Designing a minibinder against a SUKH-4 immunity protein

The binder covered a surface formed by two helices and their neighboring loops on a SUKH-4 immunity protein from an unclassified Streptomyces. This surface combined exposed hydrophobic side chains with several aspartates. All structures and outcomes described here were computed, and none was measured in an assay.

Target sequence: MNDIVRWRADRAGVVSDVPARRFLLDHGLPESTILFEADREPSEVFSTEIGDEILRIGSFDDDFDFFLDVGTGEVLFGTDRDPEPVFANTSLSAFVACVRWVDAEFPFYSSSDDTQVKWAAGQQAREVLRSVDLACIEAPEGFWTSFAHDVAIGDYYEGSS

Starting minibinder, 63 residues: RRRNRKENLEDLVEELMRKFPGNPEIMEKLEEFREKLEAIPDSEFGREFIEEFLRLYEEILSA

Computed backbone of the complex, before any changes:
Amino acid sequence: MNDIVRWRADRAGVVSDVPARRFLLDHGLPESTILFEADREPSEVFSTEIGDEILRIGSFDDDFDFFLDVGTGEVLFGTDRDPEPVFANTSLSAFVACVRWVDAEFPFYSSSDDTQVKWAAGQQAREVLRSVDLACIEAPEGFWTSFAHDVAIGDYYEGSS
Amino acid sequence: RRRNRKENLEDLVEELMRKFPGNPEIMEKLEEFREKLEAIPDSEFGREFIEEFLRLYEEILSA
């Protein structure tokens, strides 16, 4: 059973992108998954160096953040130390589908499985992610590209989460 | 404890070296990569090493 953090109208009102605002109101974000923990409290919109307006929506592993571009509805990933966050997904619905798929699939292997098994799991993850959101895998320095690389080298074994 | 990504790569390289002992070009590339990994401290390990390993593995698969 997975809990959901749905946004109320006053919280979602800062999101000018209509599909993203509707998604937050109608569907919400998963409260806690392997890759994503949703913020329960609203955060403030801030500007990146290139002028995008973004808003933190949750975190990965306490040290990394996911952001929503309030104007485009794109999901971004980064830290408070990065000058610019990297691309994750074209939309919230794609992002949630990807993180839920990871929850359903994990663990991808045993830590003792051989290189070929781990590499194949990474390629299969890439193909699934591509089928959900082509752009998330085409971004060479994006979040999901890095994730698929980490799967391919055995980082997502039983007991790692 | 949870193994770090550098340790994961070191294990993968050693496994591949066991699988391809009769191919000197592959063995040389794997040995060079292993020595590079062993030389770096954990604080300098990053995604570029993962990408290099994956490119090397793809070369091995295509040979």
């Amino acid at each position: 059973m997975n809990d959901i953090v749905r946004w109320r109208a006053d919280r979602a009102g800062v999101v000018s992108d209509v599909p993203a605002r509707r998604f937050l109101l109608d569907h919400g974000l998963p409260e806690s998954t392997i890759l994503f923990e949703a913020d329960r409290e609203p955060s403030e919109v801030f500007s990146t160096e290139i002028g995008d307006e973004i808003l933190r929506i949750g975190s990965f592993d306490d040290d990394f953040d996911f952001f929503l571009d309030v104007g485009t509805g794109e999901v971004l990933f980064g830290t408070d130390r990065d000058p610019e966050p990297v691309f994750a997904n074209t939309s919230l619905s794609a992002f949630v589908a990807c993180v839920r798929w990871v929850d359903a699939e994990f663990p991808f292997y045993s830590s003792s499985d051989d290189t070929q098994v781990k590499w194949a799991a990474g390629q299969q993850a890439r193909e699934v992610l591509r089928s959900v959101d082509l752009a998330c895998i085409e971004a060479p320095e994006g979040f999901w590209t890095s994730f698929a690389h980490d799967v391919a080298i055995g980082d997502y074994y039983e007991g790692s989460s | 404890r949870r193994r770090n990504r550098k340790e994961n790569l070191e294990d993968l390289v050693e496994e591949l070296m066991r699988k391809f002992p009769g191919n000197p070009e592959i063995m040389e590339k794997l040995e060079e990569f292993r020595e590079k990994l062993e030389a770096i401290p954990d604080s300098e390990f990053g995604r570029e090493f993962i990408e290099e390993f994956l490119r090397l593995y793809e070369e091995i698969l295509s040979a």

The binder presented its N-terminal loop and helices 1 and 3 to the target. Residues numbered above 100 belong to the target, and the rest to the binder. Each design was compared with its parent, the best design up to that point.

The first replacement, N4R, changed a loop asparagine that had no steady target contact. Predicted affinity was preserved. Arg4 formed a salt bridge with Asp155, but Arg2 already paired with that carboxylate, so a second partner may have added little. The parent was retained.

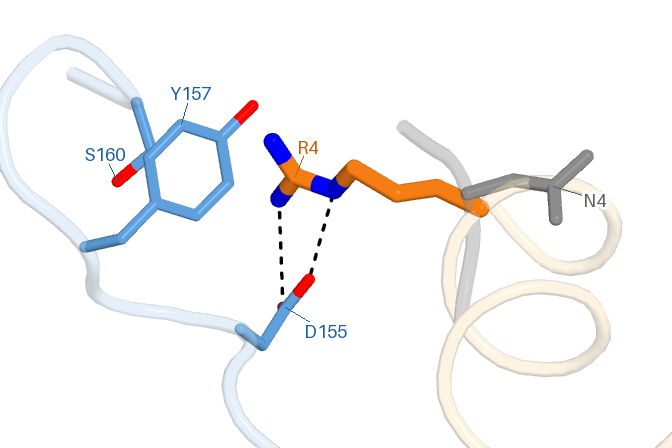
N4R near Asp155, Tyr157 and Ser160, with the old side chain gray, the new one orange and target residues blue. Throughout, dashed lines are the polar contacts of just the one model drawn; the text counts only contacts that most of the models share.

N8I replaced a helix 1 asparagine that grazed Ile153, Gly154 and Asp155. By the model's reckoning, this variant was a weaker binder than the parent. It had no reliable pose and was dropped. A side chain branched close to the backbone may have suited this helical position poorly.

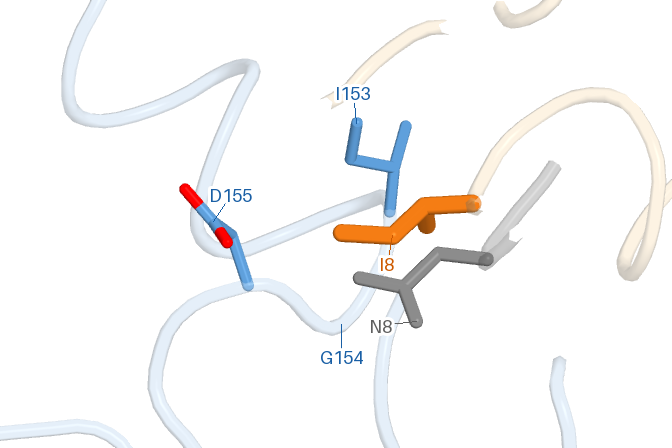
N8I beside Ile153, Gly154 and Asp155.

In helix 1, Leu12 lay against Thr115 and Ile153. After L12N, the binder showed a predicted gain in affinity. Asn12 still rested on Thr115 and now formed hydrogen bonds to it and to the Ile153 backbone. The amide probably satisfied polar groups that leucine could only cover. This design became the parent.

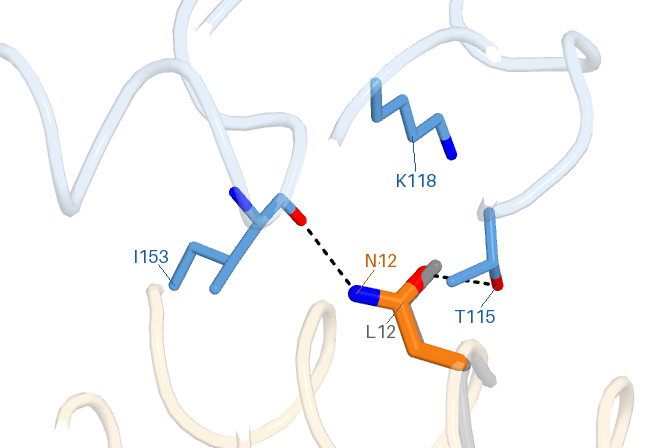
L12N with Thr115, Lys118 and Ile153.

N4R was then made in this new parent, where Asn4 again lacked a steady contact. The variant was predicted to engage the target less tightly. Arg4 found no lasting partner, and although Arg47 gained contact with Ser146, Arg2 lost its Asp155 salt bridge and its hold on Ser160. Disturbance of the loop may explain the loss, and the replacement was discarded.

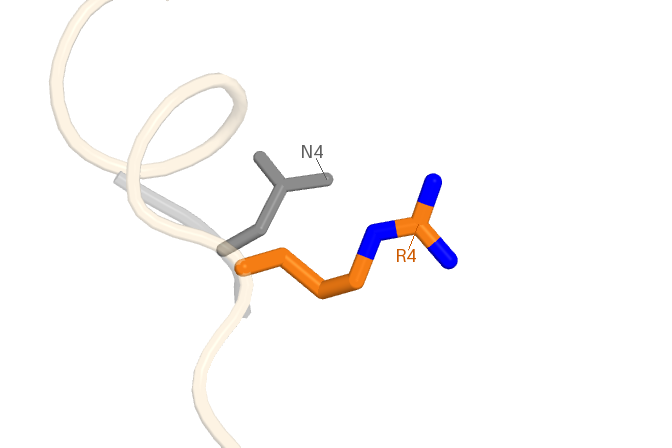
N4R, with no target residue close enough to be drawn.

One design combined R3L, at a loop arginine that brushed Asp155 and Tyr157, with E58R, at a helix 3 glutamate resting on Trp119. Predicted affinity fell steeply. No dependable pose emerged, and this design alone could not divide the loss between the replacements. Neither was kept.

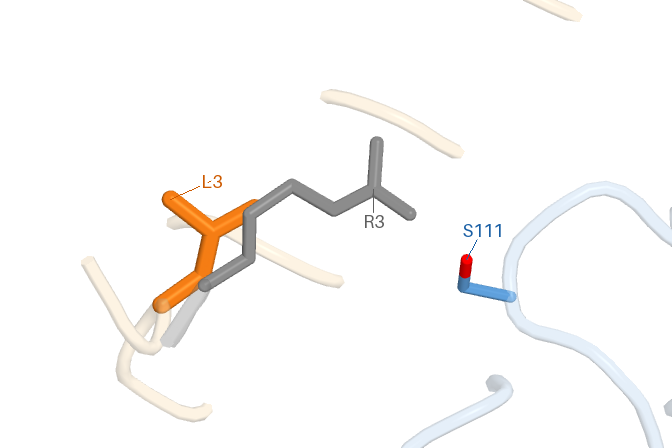
R3L near Ser111.

Another paired R3Q, at the same lightly engaged arginine, with L61W, at a helix 3 leucine lying against Trp119. The model rated this a far weaker binder than the parent. Its placement was uncertain, so the contacts offered no explanation, and both replacements were dropped.

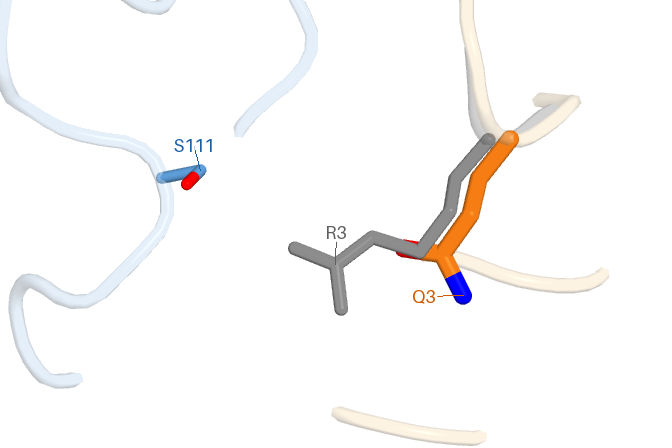
R3Q near Ser111.

Arg47 in helix 3 touched Glu141 and formed hydrogen bonds to Ser146 and the Pro140 backbone. R47L brought a large predicted loss in affinity. The complex could not be modelled with confidence, plausibly because leucine has neither the reach nor the hydrogen bond donors of arginine. Arg47 stayed.

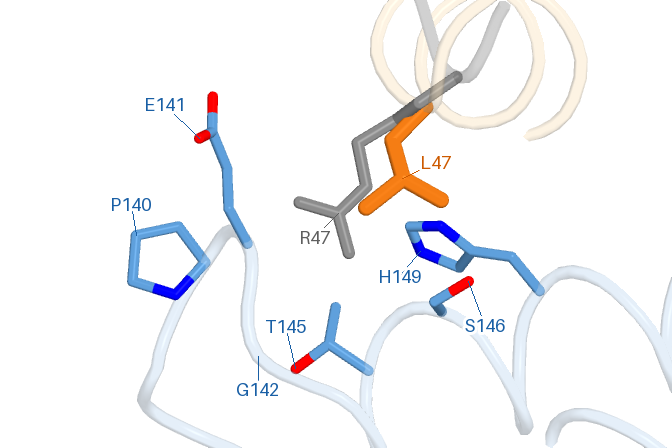
R47L among Pro140, Glu141, Ser146 and His149.

R3L was next made alone, removing the arginine that skimmed Asp155 and Tyr157. This binder was expected to engage the target less tightly than the parent. Leu3 only grazed Asp155, while Arg2 no longer lay against Ser160, nor Leu9 against Ile153. Arg3 may therefore have helped to position its neighbors, and it was retained. The steeper loss with the earlier pair suggested that E58R had carried a cost of its own.

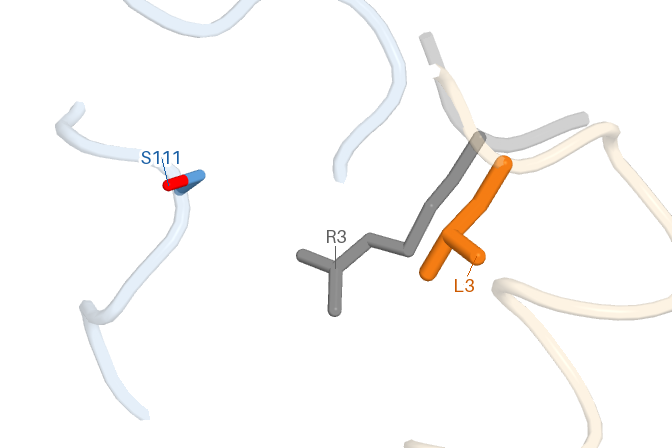
R3L near Ser111.

Arg5 in helix 1 formed a salt bridge with Asp150 and leaned on Ile153. With R5K, predicted affinity climbed sharply. Lys5 lay against Asp150, Ile153 and Asp155 and formed salt bridges with both aspartates. Arg2 also gained a hydrogen bond to Ser160, and Leu54 reached Ile153. The compact ammonium group probably fitted between the carboxylates better than the broad guanidinium had. This design became the parent.

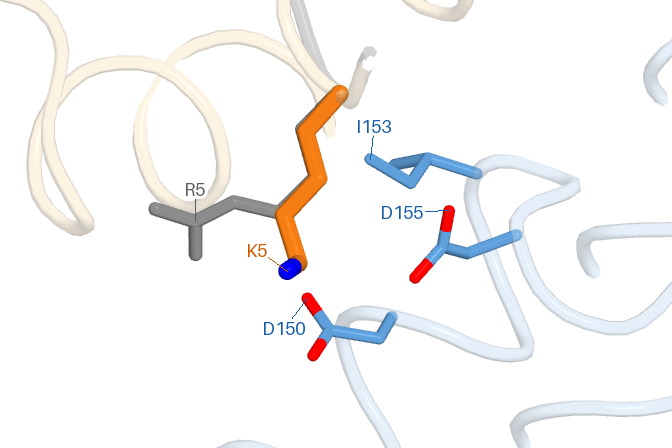
R5K with Asp150, Ile153 and Asp155.

In this parent, Arg3 lay near the like-charged Lys118 and used its backbone to form a hydrogen bond with Tyr157. By the model's reckoning, the R3V variant was a much weaker binder. Val3 touched Tyr157 and Arg47 gained a hydrogen bond to the Glu141 backbone, but Arg2 lost its hydrogen bonds to Asp155 and Ser160. As with leucine, the loop seemed to have been unsettled, and the replacement was rejected.

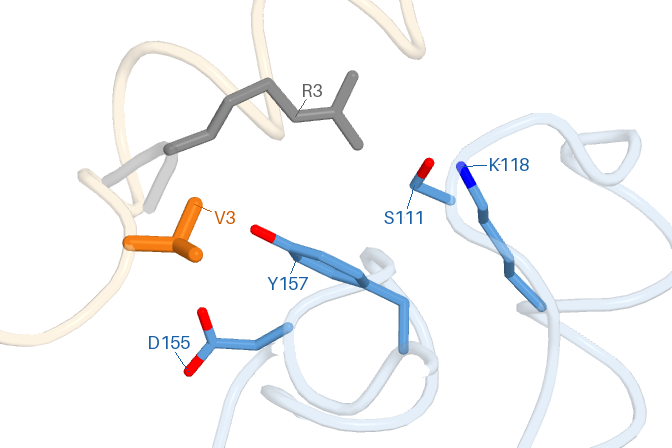
R3V with Ser111, Lys118, Asp155 and Tyr157.

L61F placed an aromatic ring where leucine had rested on Trp119. The result was a large predicted loss in affinity, with no trustworthy pose. Together with the earlier design containing L61W, this suggested that bulky rings fitted poorly here. Leu61 was kept.

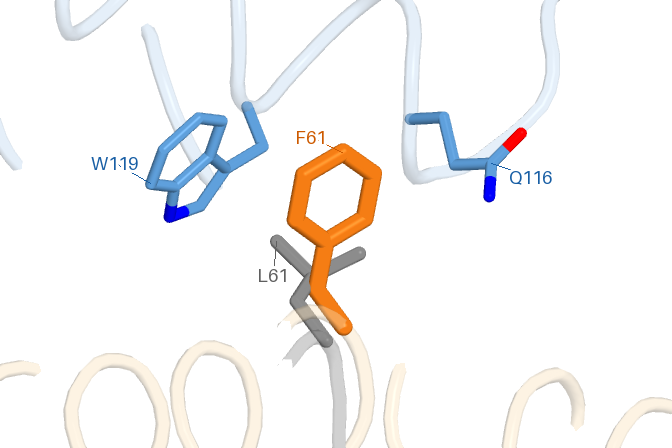
L61F beside Gln116 and Trp119.

Lys19 in helix 1 formed a salt bridge with Asp114. The binder bearing K19R was predicted to engage the target less tightly. Arg19 kept the salt bridge, although the binder's Phe53 lost contact with Thr115. The contacts did not clearly explain the loss, and the parent stood.

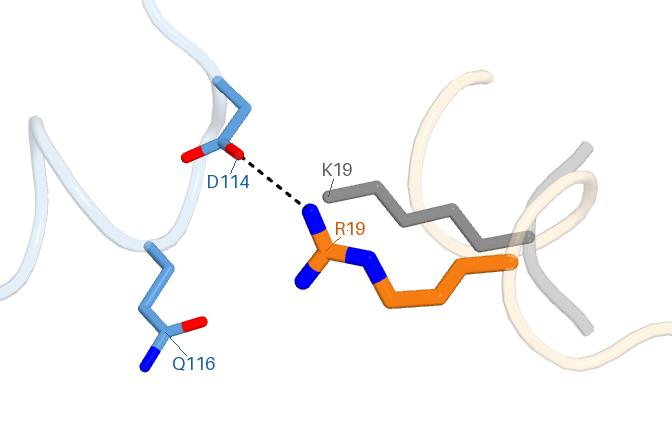
K19R beside Asp114 and Gln116.

Ile50 in helix 3 nestled against His149 and Ile153. When I50L was made, predicted affinity dropped sharply, and no reliable pose was found. The two side chains are isomers, so the site probably depended on shape as well as hydrophobicity. Isoleucine was retained.

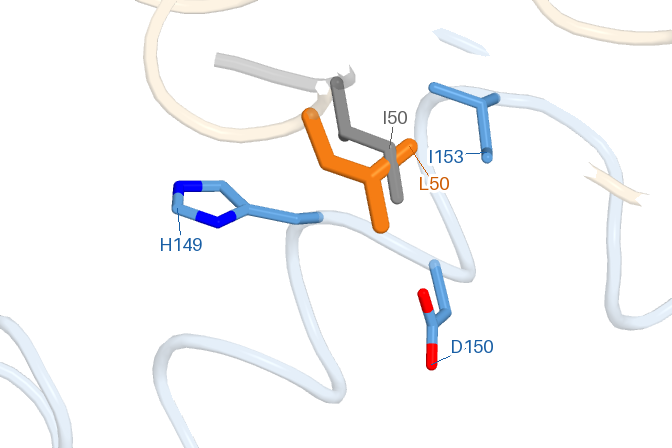
I50L with His149, Asp150 and Ile153.

R2Y replaced the loop arginine that formed a salt bridge with Asp155 and hydrogen bonds to Ser160 and to the backbones of both residues. The model judged this variant a weaker binder than the parent. Tyr2 held no steady contact, and Lys5 no longer rested on Asp155. A neutral ring apparently could not reproduce the charged network, so it was not adopted.

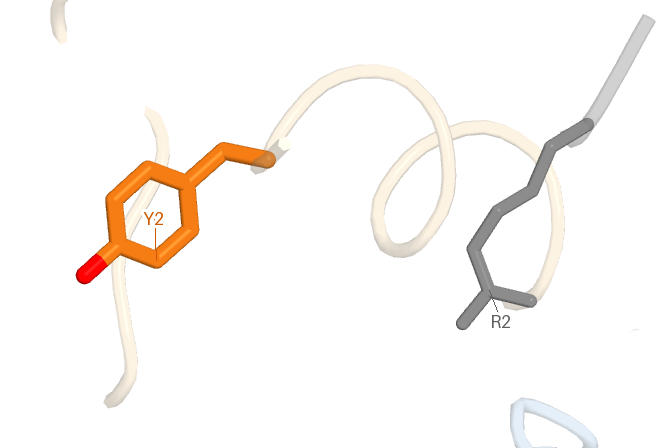
R2Y, with the old binder laid onto the new pose and no target residue close enough to be drawn.

E15D and E51I were made together. Glu15 in helix 1 touched Asp114 and Thr115 and formed hydrogen bonds to the threonine, but its charge lay close to that of the aspartate. Glu51 in helix 3 rested on His149. The pair gave a predicted gain in affinity. Asp15 kept the hydrogen bonds without the close approach of like charges, and Ile51 still lay on His149. The Asn12 backbone gained a hydrogen bond to Thr115, and Lys19 settled against Asp114. Reduced repulsion, better hydrophobic packing or both could have contributed, since neither replacement was tested alone. This design became the parent.

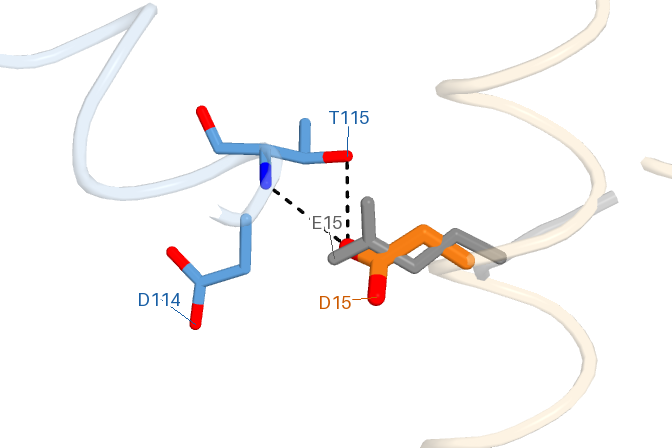
E15D beside Asp114 and Thr115.

N4R was then combined with N8L. Asn4 had no steady contact, whereas Asn8 now touched Ile153 and formed a hydrogen bond to Asp155. The binder was predicted to engage the target about as tightly as the parent did. Leu8 lay against Ile153, Gly154 and Asp155. Arg4 gained a salt bridge and a hydrogen bond to Asp155, while Arg2 lost its equivalent contacts and its hydrogen bond to the Ser160 backbone. The new interactions seemed merely to substitute for the old, and the parent was retained.

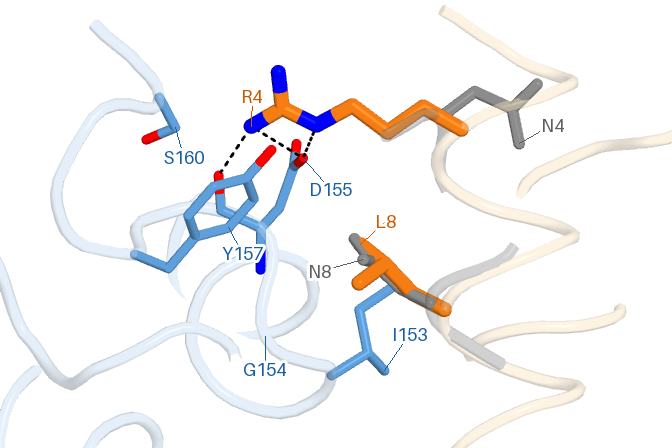
N8L and N4R with Ile153, Gly154, Asp155, Tyr157 and Ser160.

The best design overall carried R5K, L12N, E15D and E51I. Its interface was modelled with confidence, and it was predicted to bind far more strongly than the starting minibinder.

Final sequence: RRRNKKENLEDNVEDLMRKFPGNPEIMEKLEEFREKLEAIPDSEFGREFIIEFLRLYEEILSA

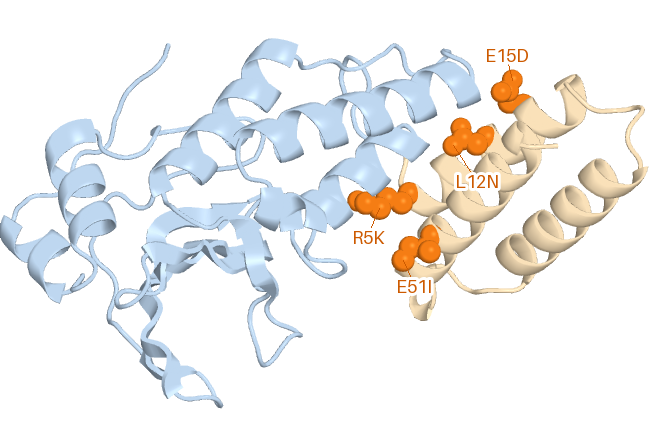
The final complex, with the target pale blue, the binder pale orange and the side chains that differ from the start as orange spheres.

The predictions favored a binder that met the acidic patch around Asp150 and Asp155 with Arg2 and Lys5, and kept arginine at position 3 beside them. Along helix 1, they favored a small amide at position 12 between Thr115 and Ile153, and lysine at position 19 opposite Asp114. Asp15 and Ile51 were favored as a pair. On helix 3, the preferred side chains were a long hydrogen bond donor, Arg47, near Ser146 and His149, and aliphatic residues of the right shape, with Ile50 against His149 and Ile153, and Leu61 against Trp119.

The predictions argued against aromatic rings at positions 2 and 61, aliphatic side chains at positions 3 and 47, and isoleucine at position 8. An extra arginine at position 4 never brought a predicted gain. Even the conservative replacements K19R and I50L were disfavored, which suggested that this surface required a particular side chain shape as well as suitable charge or hydrophobicity.